# Substitutions at an antibody interface with CutA

The target is the divalent-cation tolerance protein CutA. Its binding site combines a helical surface bearing positive charges with a neighboring patch of loops and strands rich in aromatic and acidic residues.

Target sequence: MAKKPIIIMVMCASRKEARRIADRLLIKRLVACANIVSGVESKFWWEGKIDSASETLLMMKTVKANFKKVEAAVLSLHSYEIPEIIAAPITAGSKSYFSWIEKSVRA

The binder is an antibody Fv, with its heavy chain (HC) and light chain (LC) each numbered sequentially as shown.

Starting design: VH: QITLKESGPTLVKPTQTLTLTCTVSGFSLSDYGINWIRQPPGKALEWLGVIHFMDEKYYNAAFMSRLTITKDNSKNQVVLTMNNMDPVDTATYYCARPDKPRHRRYLGYWGQGTLVTVSS VL: DIQMTQSPSSLSASVGDRVTITCKASQDENLPVAWYQQKPGKAPKLLIYDDDDRATGVPDRFSGSGYGTDFTFTISSLQPEDIATYFCQQFYNYRATFGQGTKLEIK

The predicted pose of the binder on its target:
């Protein structure tokens, strides 16, 4: 079973947007928890120049099997034309925490 | 100064194709999607579709069989083409863009609109 | 498909009155709402975005609120220049959906 724990990171335009996305995903049991970090200074290449934005980081823990459902929900809710939605594996953590992630979500 | 202006014919016969041009100034079409909205006289706003700054297009399902939106960044123009016009398509047609660059919602800037009458 | 249903469809009130317009989304997608004012013969003007944020230059007598599927637009003290039709709008999956409008008149 693809119960492998992952972190999903989403850059949001605002704290309000991050809350809306987090609440939706939590209610649907697609993620176990969400961390919302305001005050992110983003710099990136755009049209051959470096541009910047003030953003909010949404970081979520879930299982790998849920990534596509999380991605689809974020795409439907996000204000950006091309939102950043990326995932990384959680390579180590306490057994009790991993068990809690698995029990908190629906695959 | 940010402006959008709709131009094209004001009178179209039934079955003809409508072509409207939205000419923009004060911003780059590479940063903003352009939405088309219409309003029949005395009635509600109807969203027709959008051309995304990455050239992806999304259409209202009710119109998608006869609606095409294209753009030319070098001319600062977005073009609406609507086939097989009918008297019920009589409306004021607006183009609009989002308030912020690379965002897709909250239409902060609108053209003045152009009334298109469909009658024989 | 999300539908936005406004009520009332028309409203008559006196200068100084508190005016309330509601908008109901057909599905709970936890999506924000915008409110537009359209004066006769003019293009719509964005007043409220992201549920409760006022657009630049919009007087503070205009406010918005809401959660889930139920959204409210309020004019705290009606002024003569507020004669207009008001529209709510929700954006879902690249598609904009407008309410049918509320025509506001002064007694």
């Amino acid at each position: 079973m693809a119960k492998k724990p992952i972190i999903i990171m989403v850059m949001c335009a605002s704290r309000k947007e991050a809350r809306r996305i987090a609440d939706r995903l939590l209610i649907k049991r697609l993620v176990a928890c969400a961390n919302i970090v305001s005050g992110v200074e983003s710099k990136f290449w755009w049209e051959g120049k470096i541009d910047s934005a003030s953003e909010t980081l949404l970081m979520m823990k879930t299982v790998k099997a849920n990534f596509k459902k999380v991605e689809a929900a974020v795409l439907s809710l996000h204000s950006y034309e091309i939102p950043e939605i990326i995932a990384a594996p959680i390579t180590a953590g306490s057994k009790s925490y991993f068990s809690w992630i698995e029990k908190s979500v629906r695959a | 100064q940010i402006t959008l202006k709709e131009s094209g014919p004001t009178l179209v016969k039934p079955t003809q194709t409508l072509t409207l041009t939205c000419t923009v100034s004060g911003f780059s079409l590479s940063d903003y999607g352009i939405n088309w909205i219409r309003q029949p006289p005395g009635k509600a706003l109807e969203w027709l579709g959008v051309i995304h700054f990455m050239d992806e297009k999304y259409y209202n399902a009710a119109f998608m069989s006869r609606l095409t939106i294209t753009k030319d960044n070098s001319k600062n123009q977005v073009v609406l083409t609507m086939n097989n016009m009918d008297p019920v398509d009589t409306a004021t047609y607006y183009c609009a863009r989002p308030d912020k660059p690379r965002h897709r919602r909250y239409l902060g800037y609108w053209g003045q609109g152009t009334l298109v009458t469909v009658s024989s | 498909d999300i539908q936005m249903t406004q009520s009332p469809s028309s409203l008559s009130a006196s200068v100084g009155d508190r005016v309330t317009i509601t908008c109901k989304a057909s599905q709970d997608e936890n999506l924000p709402v915008a409110w537009y004012q359209q004066k006769p013969g003019k293009a719509p003007k964005l007043l409220i975005y992201d549920d409760d944020d006022r657009a630049t230059g919009v007087p503070d007598r205009f406010s918005g609120s809401g959660y889930g599927t139920d959204f409210t637009f309020t004019i705290s003290s009606l002024q003569p220049e507020d004669i207009a039709t008001y529209f709510c709008q929700q954006f879902y999956n690249y598609r904009a959906t407008f309410g049918q409008g509320t025509k506001l008149e002064i007694k």

All structures and effects on binding are computed rather than measured. Each variant is made from, and compared with, the working design, meaning the best so far. Residues marked HC or LC belong to the antibody, and all other numbered residues belong to CutA.

## 1. LC positions 28 and 92

Leucine in place of LC Asp28, with tryptophan in place of LC Tyr92, is predicted to be tolerated. The aspartate's backbone hydrogen bond to Arg24 and the tyrosine's packing against Ser76 give way to glancing contacts, and LC Asn30 stops packing against Arg20. These interactions appear dispensable, but with no gain, the starting design remains the working design.

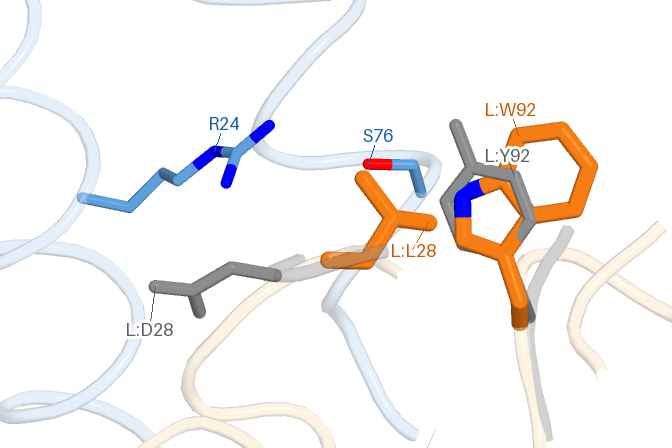
Tryptophan in place of LC Tyr92 and leucine in place of LC Asp28 near Arg24 and Ser76, with old side chains gray, new ones orange and target residues blue. These views use one predicted model apiece and draw its polar contacts as dashes; the description keeps to bonds found in a majority of the models.

## 2. HC positions 30 and 102

With tyrosine in place of HC Ser30 and serine in place of HC Arg102, the variant ranks lower and is dropped. HC Ser30 only grazes Trp46 and Glu47, whereas HC Arg102 lies against Phe44 and Trp46, forms a salt bridge with target Asp51 and shares a backbone hydrogen bond with Glu81. Arginine suits such a spot because its flat, charged tip can engage both rings and acids. The variant has no reliable modelled pose, and neither substitution can be blamed alone.

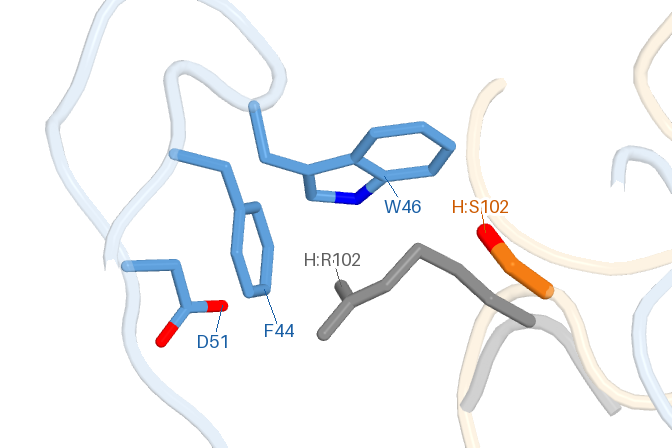
Serine in place of HC Arg102, with target Phe44, Trp46 and Asp51.

## 3. LC positions 30 and 50

Serine in place of LC Asn30 and isoleucine in place of LC Asp50 are expected to reduce affinity sharply. In the working design, which stays, the asparagine hydrogen-bonds to the backbone of Arg20, and the aspartate forms salt bridges with Lys16 and Arg20. Isoleucine cannot pair with these charges, a plausible cost, though the new pose is uncertain and serine may contribute.

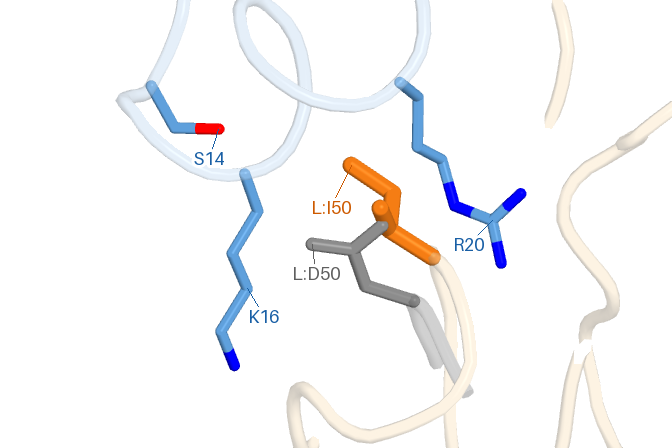
Isoleucine in place of LC Asp50, with target Ser14, Lys16 and Arg20.

## 4. HC position 102

Leucine in place of HC Arg102 is predicted to be severely damaging and is not kept. No dependable structure emerges. The aromatic neighbors Phe44 and Trp46 might seem to invite leucine, but a branched hydrocarbon may fit poorly in a space also bordered by target Asp51.

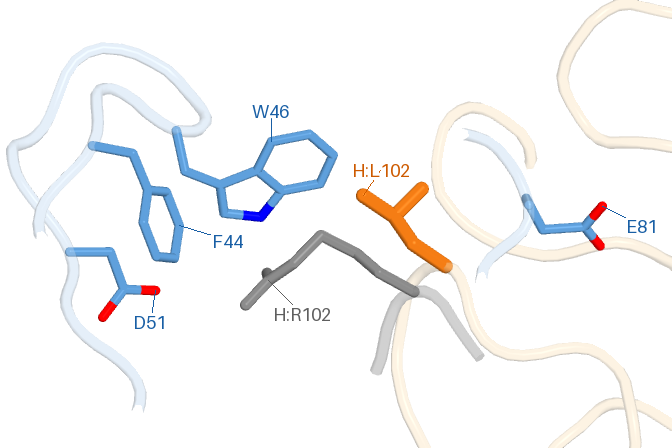
Leucine in place of HC Arg102, with target Phe44, Trp46, Asp51 and Glu81.

## 5. LC position 93

Serine in place of LC Asn93 leaves the ranking about the same. Where asparagine only brushes Ser76, serine packs against it and makes a backbone-to-backbone hydrogen bond. Added contacts do not always improve a design, and the asparagine stays.

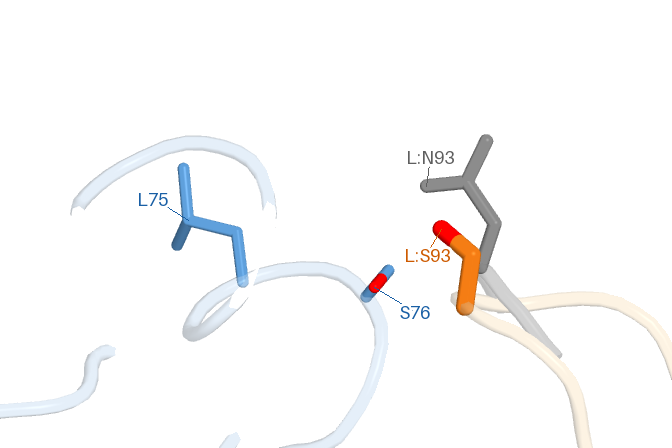
Serine in place of LC Asn93, with target Leu75 and Ser76.

## 6. HC positions 31 and 102

Threonine in place of HC Asp31 and glycine in place of HC Arg102 are predicted to be tolerated, leaving the working design unchanged. Threonine trades a hydrogen bond to Trp46 for bonding and packing with Glu47, while glycine keeps only the backbone bond to Glu81. Elsewhere, HC Arg105 gains a salt bridge with Glu17, and LC Asp50 loses its bridge to Lys16. The HC Arg102 side chain thus seems replaceable, although the new contacts may be compensating.

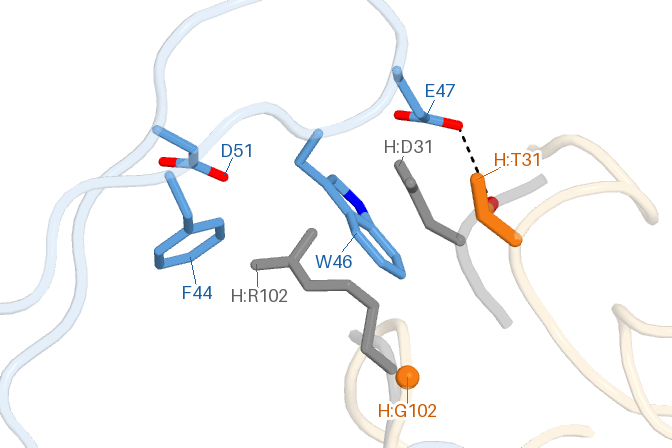
Glycine in place of HC Arg102 and threonine in place of HC Asp31, with target Phe44, Trp46, Glu47 and Asp51.

## 7. LC positions 28 and 92

A variant with phenylalanine in place of LC Asp28 and leucine in place of LC Tyr92 ranks about level and is not adopted. Phenylalanine rests against Arg24 instead of hydrogen-bonding to it, and leucine preserves the packing at Ser76. However, LC Glu29 loses its salt bridge with Arg24 and LC Asn30 its packing with Arg20, so gains and losses may cancel.

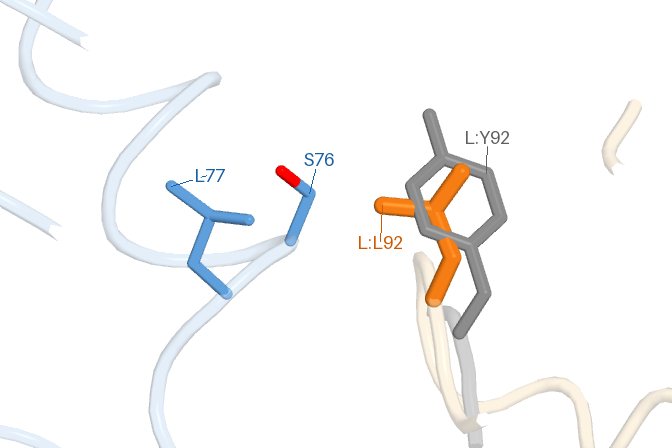
Leucine in place of LC Tyr92, with target Ser76 and Leu77.

## 8. HC positions 102 and 103

Given tyrosine in place of HC Arg102 and leucine in place of HC His103, the antibody is predicted to bind far more weakly. The original residues, which are retained, lie against Phe44, Trp46 and Tyr80, while their replacements cannot be placed with confidence. As in variant 4, a bulky uncharged side chain at HC position 102 is a reasonable suspect.

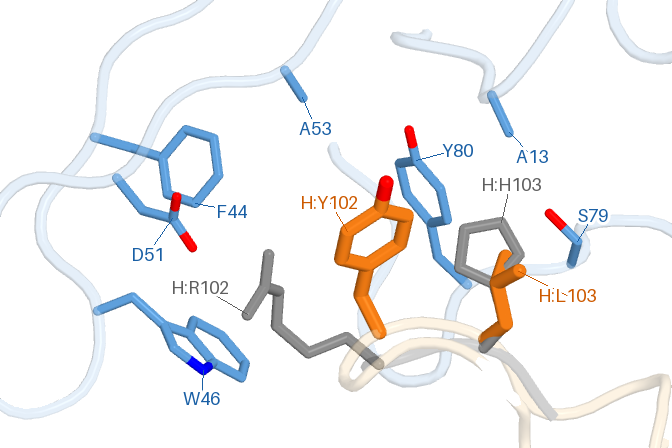
Tyrosine in place of HC Arg102 and leucine in place of HC His103, with target residues including Phe44, Trp46, Asp51 and Tyr80.

## 9. LC position 50

Threonine in place of LC Asp50 ranks lower and is set aside. Its pose is unresolved, but this lone substitution shows that the position matters. Threonine is polar yet neutral, so it probably misses the attraction that aspartate has for Lys16 and Arg20.

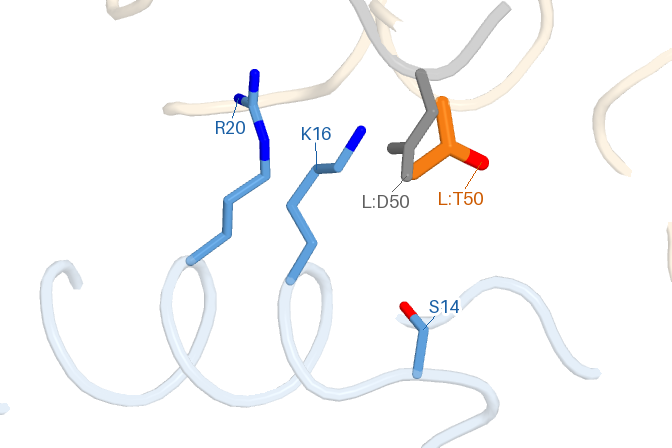
Threonine in place of LC Asp50, with target Ser14, Lys16 and Arg20.

## 10. HC positions 31 and 104

Serine in place of HC Asp31 and lysine in place of HC Arg104 are expected to enhance affinity greatly, and both enter the working design. Serine keeps the hydrogen bond to Trp46, packs against that residue and adds a hydrogen bond to Glu47. Removing a negative charge near this glutamate may relieve repulsion.

Lysine preserves arginine's hydrogen bonds to the backbones of Leu75, His78 and Ser79, at a helix end where exposed carbonyls generally welcome a positive charge. It still packs against Ser79, but exchanges Glu81 for Tyr80. New hydrogen bonds also link HC Ser30 to Glu47, HC Phe53 to Glu81 and HC His103 to Ser79. The credit cannot be divided between the substitutions.

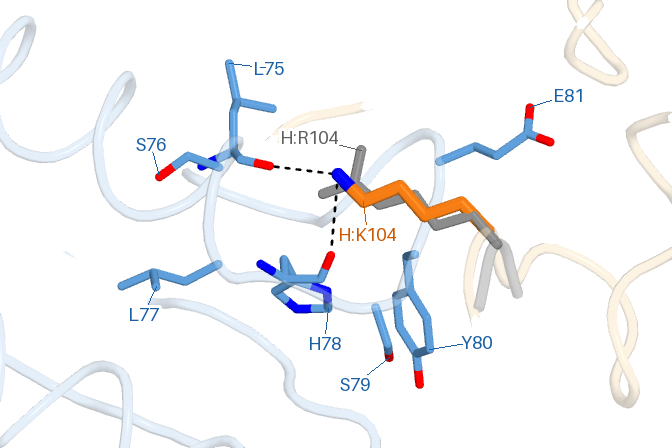
Lysine in place of HC Arg104, with the target stretch from Leu75 to Glu81.

## 11. HC position 53 and LC position 31

With isoleucine in place of HC Phe53 and valine in place of LC Leu31, the variant is predicted to bind better and becomes the working design. Isoleucine maintains the contacts with Trp46, Glu81 and Ile82, so a ring seems unnecessary. The shorter valine largely withdraws from Leu77, which LC Tyr92 now packs against. LC Asp50 gains a backbone hydrogen bond to Arg20 and LC Asn93 bonds to Ser76, while HC His103 loses its bond to Ser79. The pair may let the light chain settle more favorably.

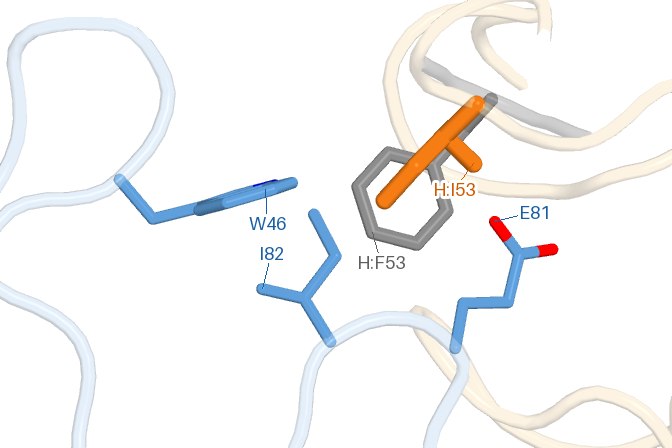
Isoleucine in place of HC Phe53, with target Trp46, Glu81 and Ile82.

## 12. HC positions 102 and 104

Phenylalanine in place of HC Arg102, with isoleucine in place of HC Lys104, ranks far lower and is discarded. Phenylalanine still meets Trp46 but loses Phe44 and the salt bridge to target Asp51. Isoleucine has no side-chain donor for the backbones of Leu75 and His78, and HC Ile53 also loses its packing with Ile82. The loop's backbone bonds to Ser79 and Glu81 survive, apparently without making up for these losses.

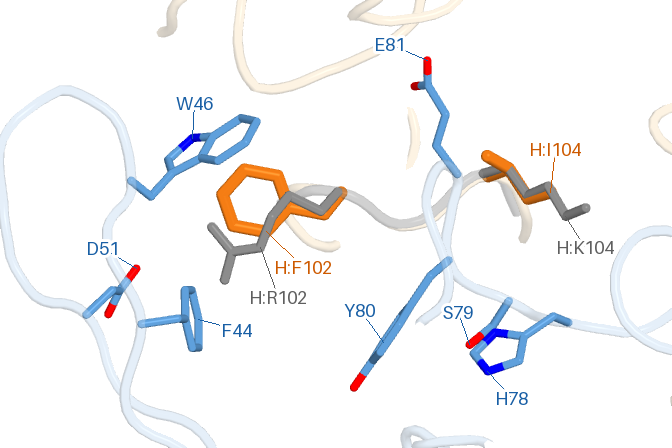
Phenylalanine in place of HC Arg102 and isoleucine in place of HC Lys104, with target Phe44, Trp46, Asp51 and His78 through Glu81.

## 13. HC position 103 and LC position 32

Leucine in place of HC His103 and glutamate in place of LC Pro32 are together predicted to be damaging, and neither is kept. Leucine holds the contact with Tyr80 and adds Ser79, while glutamate packs against Arg20 as proline does. LC Tyr67 gains a hydrogen bond to Asp23, but those from HC Ser28 to Glu47 and from the LC Asp50 backbone to Arg20 disappear. These mixed changes do not clearly explain the decline.

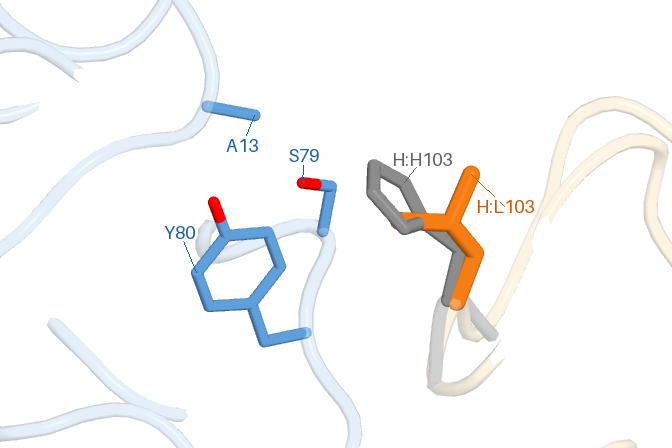
Leucine in place of HC His103, with target Ala13, Ser79 and Tyr80.

## 14. HC position 30

Leucine in place of HC Ser30 is expected to leave affinity about the same. Packing against Glu47 replaces a hydrogen bond to it, suggesting that either kind of contact serves here. The working design keeps serine.

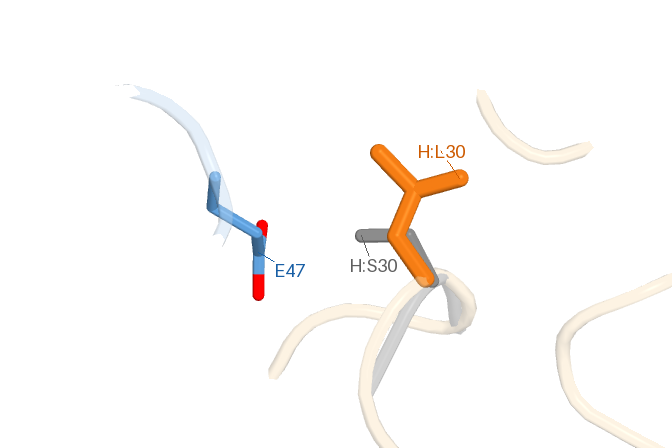
Leucine in place of HC Ser30, with target Glu47.

## 15. LC positions 50 and 51

With serine in place of LC Asp50 and asparagine in place of LC Asp51, the antibody is predicted to bind worse, so both aspartates stay. Their salt bridges on the Lys16 and Arg20 patch vanish, as does the one between HC Arg105 and Glu17. Serine still hydrogen-bonds to the patch, but asparagine scarcely reaches Arg20. Neutral polar groups seem a poor substitute for charge here.

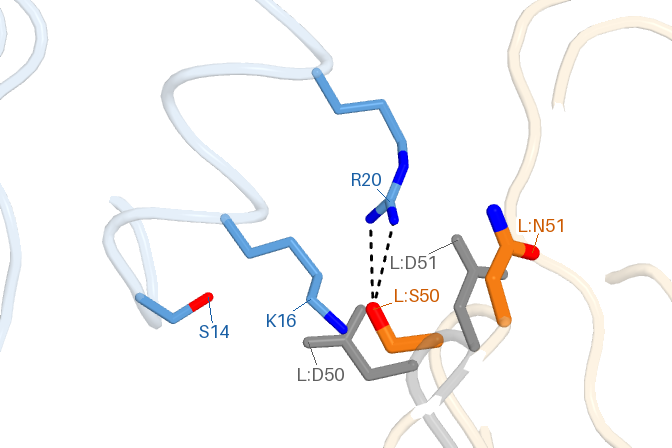
Serine in place of LC Asp50 and asparagine in place of LC Asp51, with target Ser14, Lys16 and Arg20.

## 16. HC positions 30 and 102

Threonine in place of HC Ser30 and asparagine in place of HC Arg102 are predicted to be tolerated, but are not carried forward. Threonine conserves the hydrogen bond to Glu47. Asparagine gives up Phe44 and target Asp51, retains Trp46 and Glu81, and both packs against Ile82 and bonds to its backbone. A smaller polar residue can apparently find alternative partners.

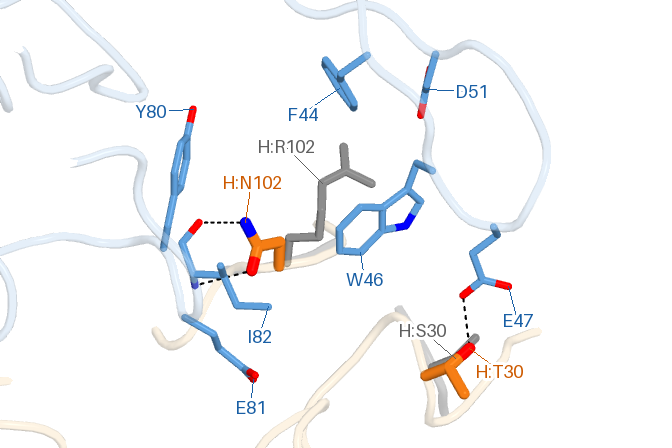
Asparagine in place of HC Arg102 and threonine in place of HC Ser30, with target residues including Trp46, Glu47, Glu81 and Ile82.

## 17. LC position 50

Glutamate in place of LC Asp50 ranks about the same, and aspartate remains. The longer acid keeps the salt bridge with Arg20, loses the one with Lys16 and approaches the like-charged Glu17. Set beside the neutral replacements, this suggests that negative charge near Arg20 matters more than exact length.

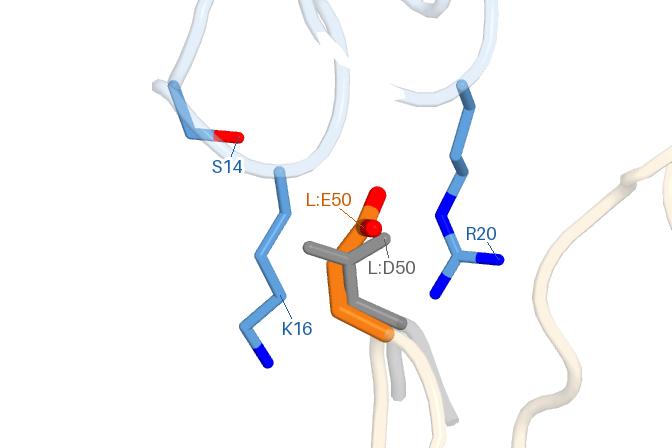
Glutamate in place of LC Asp50, with target Ser14, Lys16 and Arg20.

## 18. LC position 91

With leucine in place of LC Phe91, the variant is predicted to bind more tightly and becomes the working design. Phenylalanine has no consistent target contact, leucine only skims Ser76, and HC Arg105 loses its salt bridge with Glu17. The contacts do not explain the gain, which might arise from packing within the antibody.

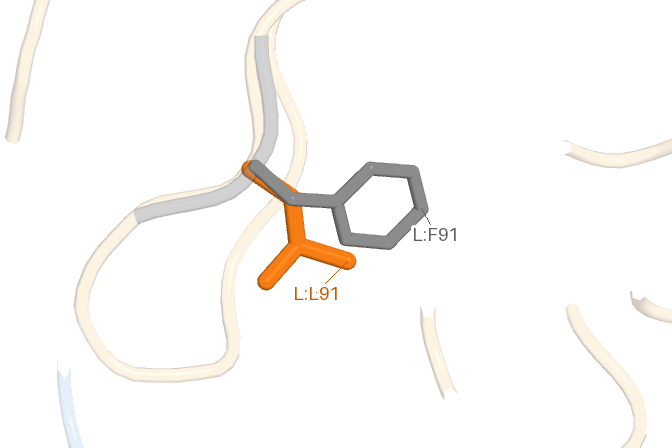
Leucine in place of LC Phe91, with no target residue near enough to show.

## What CutA wants from a binder

Variant 18 is the best overall and ranks far higher than the start. It carries HC Ser31, HC Ile53, HC Lys104, LC Val31 and LC Leu91, and its interface is modelled with confidence.

Final design: VH: QITLKESGPTLVKPTQTLTLTCTVSGFSLSSYGINWIRQPPGKALEWLGVIHIMDEKYYNAAFMSRLTITKDNSKNQVVLTMNNMDPVDTATYYCARPDKPRHKRYLGYWGQGTLVTVSS VL: DIQMTQSPSSLSASVGDRVTITCKASQDENVPVAWYQQKPGKAPKLLIYDDDDRATGVPDRFSGSGYGTDFTFTISSLQPEDIATYFCQQLYNYRATFGQGTKLEIK

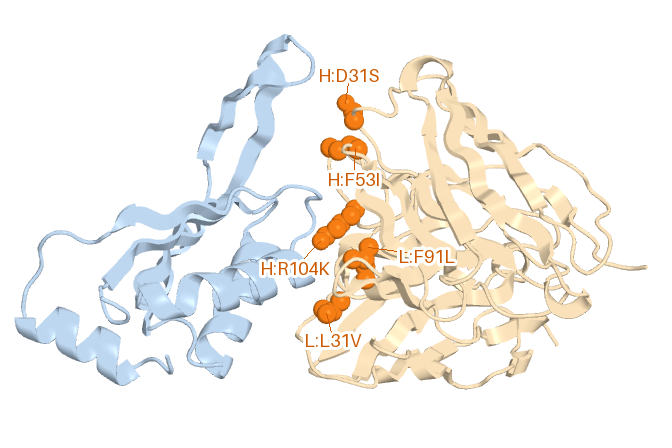
The final complex, with CutA pale blue, the antibody pale orange and side chains that differ from the start as orange spheres.

The predictions favor a heavy-chain loop whose backbone pairs with Ser79 and Glu81, with a long, positive side chain at HC position 104 reaching the backbones of Leu75 and His78. Lysine there does best, in combination with a small, neutral HC Ser31 beside Trp46 and Glu47. HC position 102 suits arginine, with glycine or asparagine tolerated in the pairings tried, while a hydrophobic residue at HC position 53 covers Trp46 and Ile82.

On the light chain, they favor an acidic run at LC positions 50 to 53 facing Lys16 and Arg20, especially an acid at LC position 50. Smaller aliphatic residues are preferred at LC position 91 and, as a pair, at LC position 31 and HC position 53. LC positions 28, 92 and 93 appear more permissive. The changes to avoid are neutralizing LC position 50 and placing a bulky hydrophobic or aromatic residue at HC position 102, alone or with a hydrophobic replacement at HC position 103 or 104.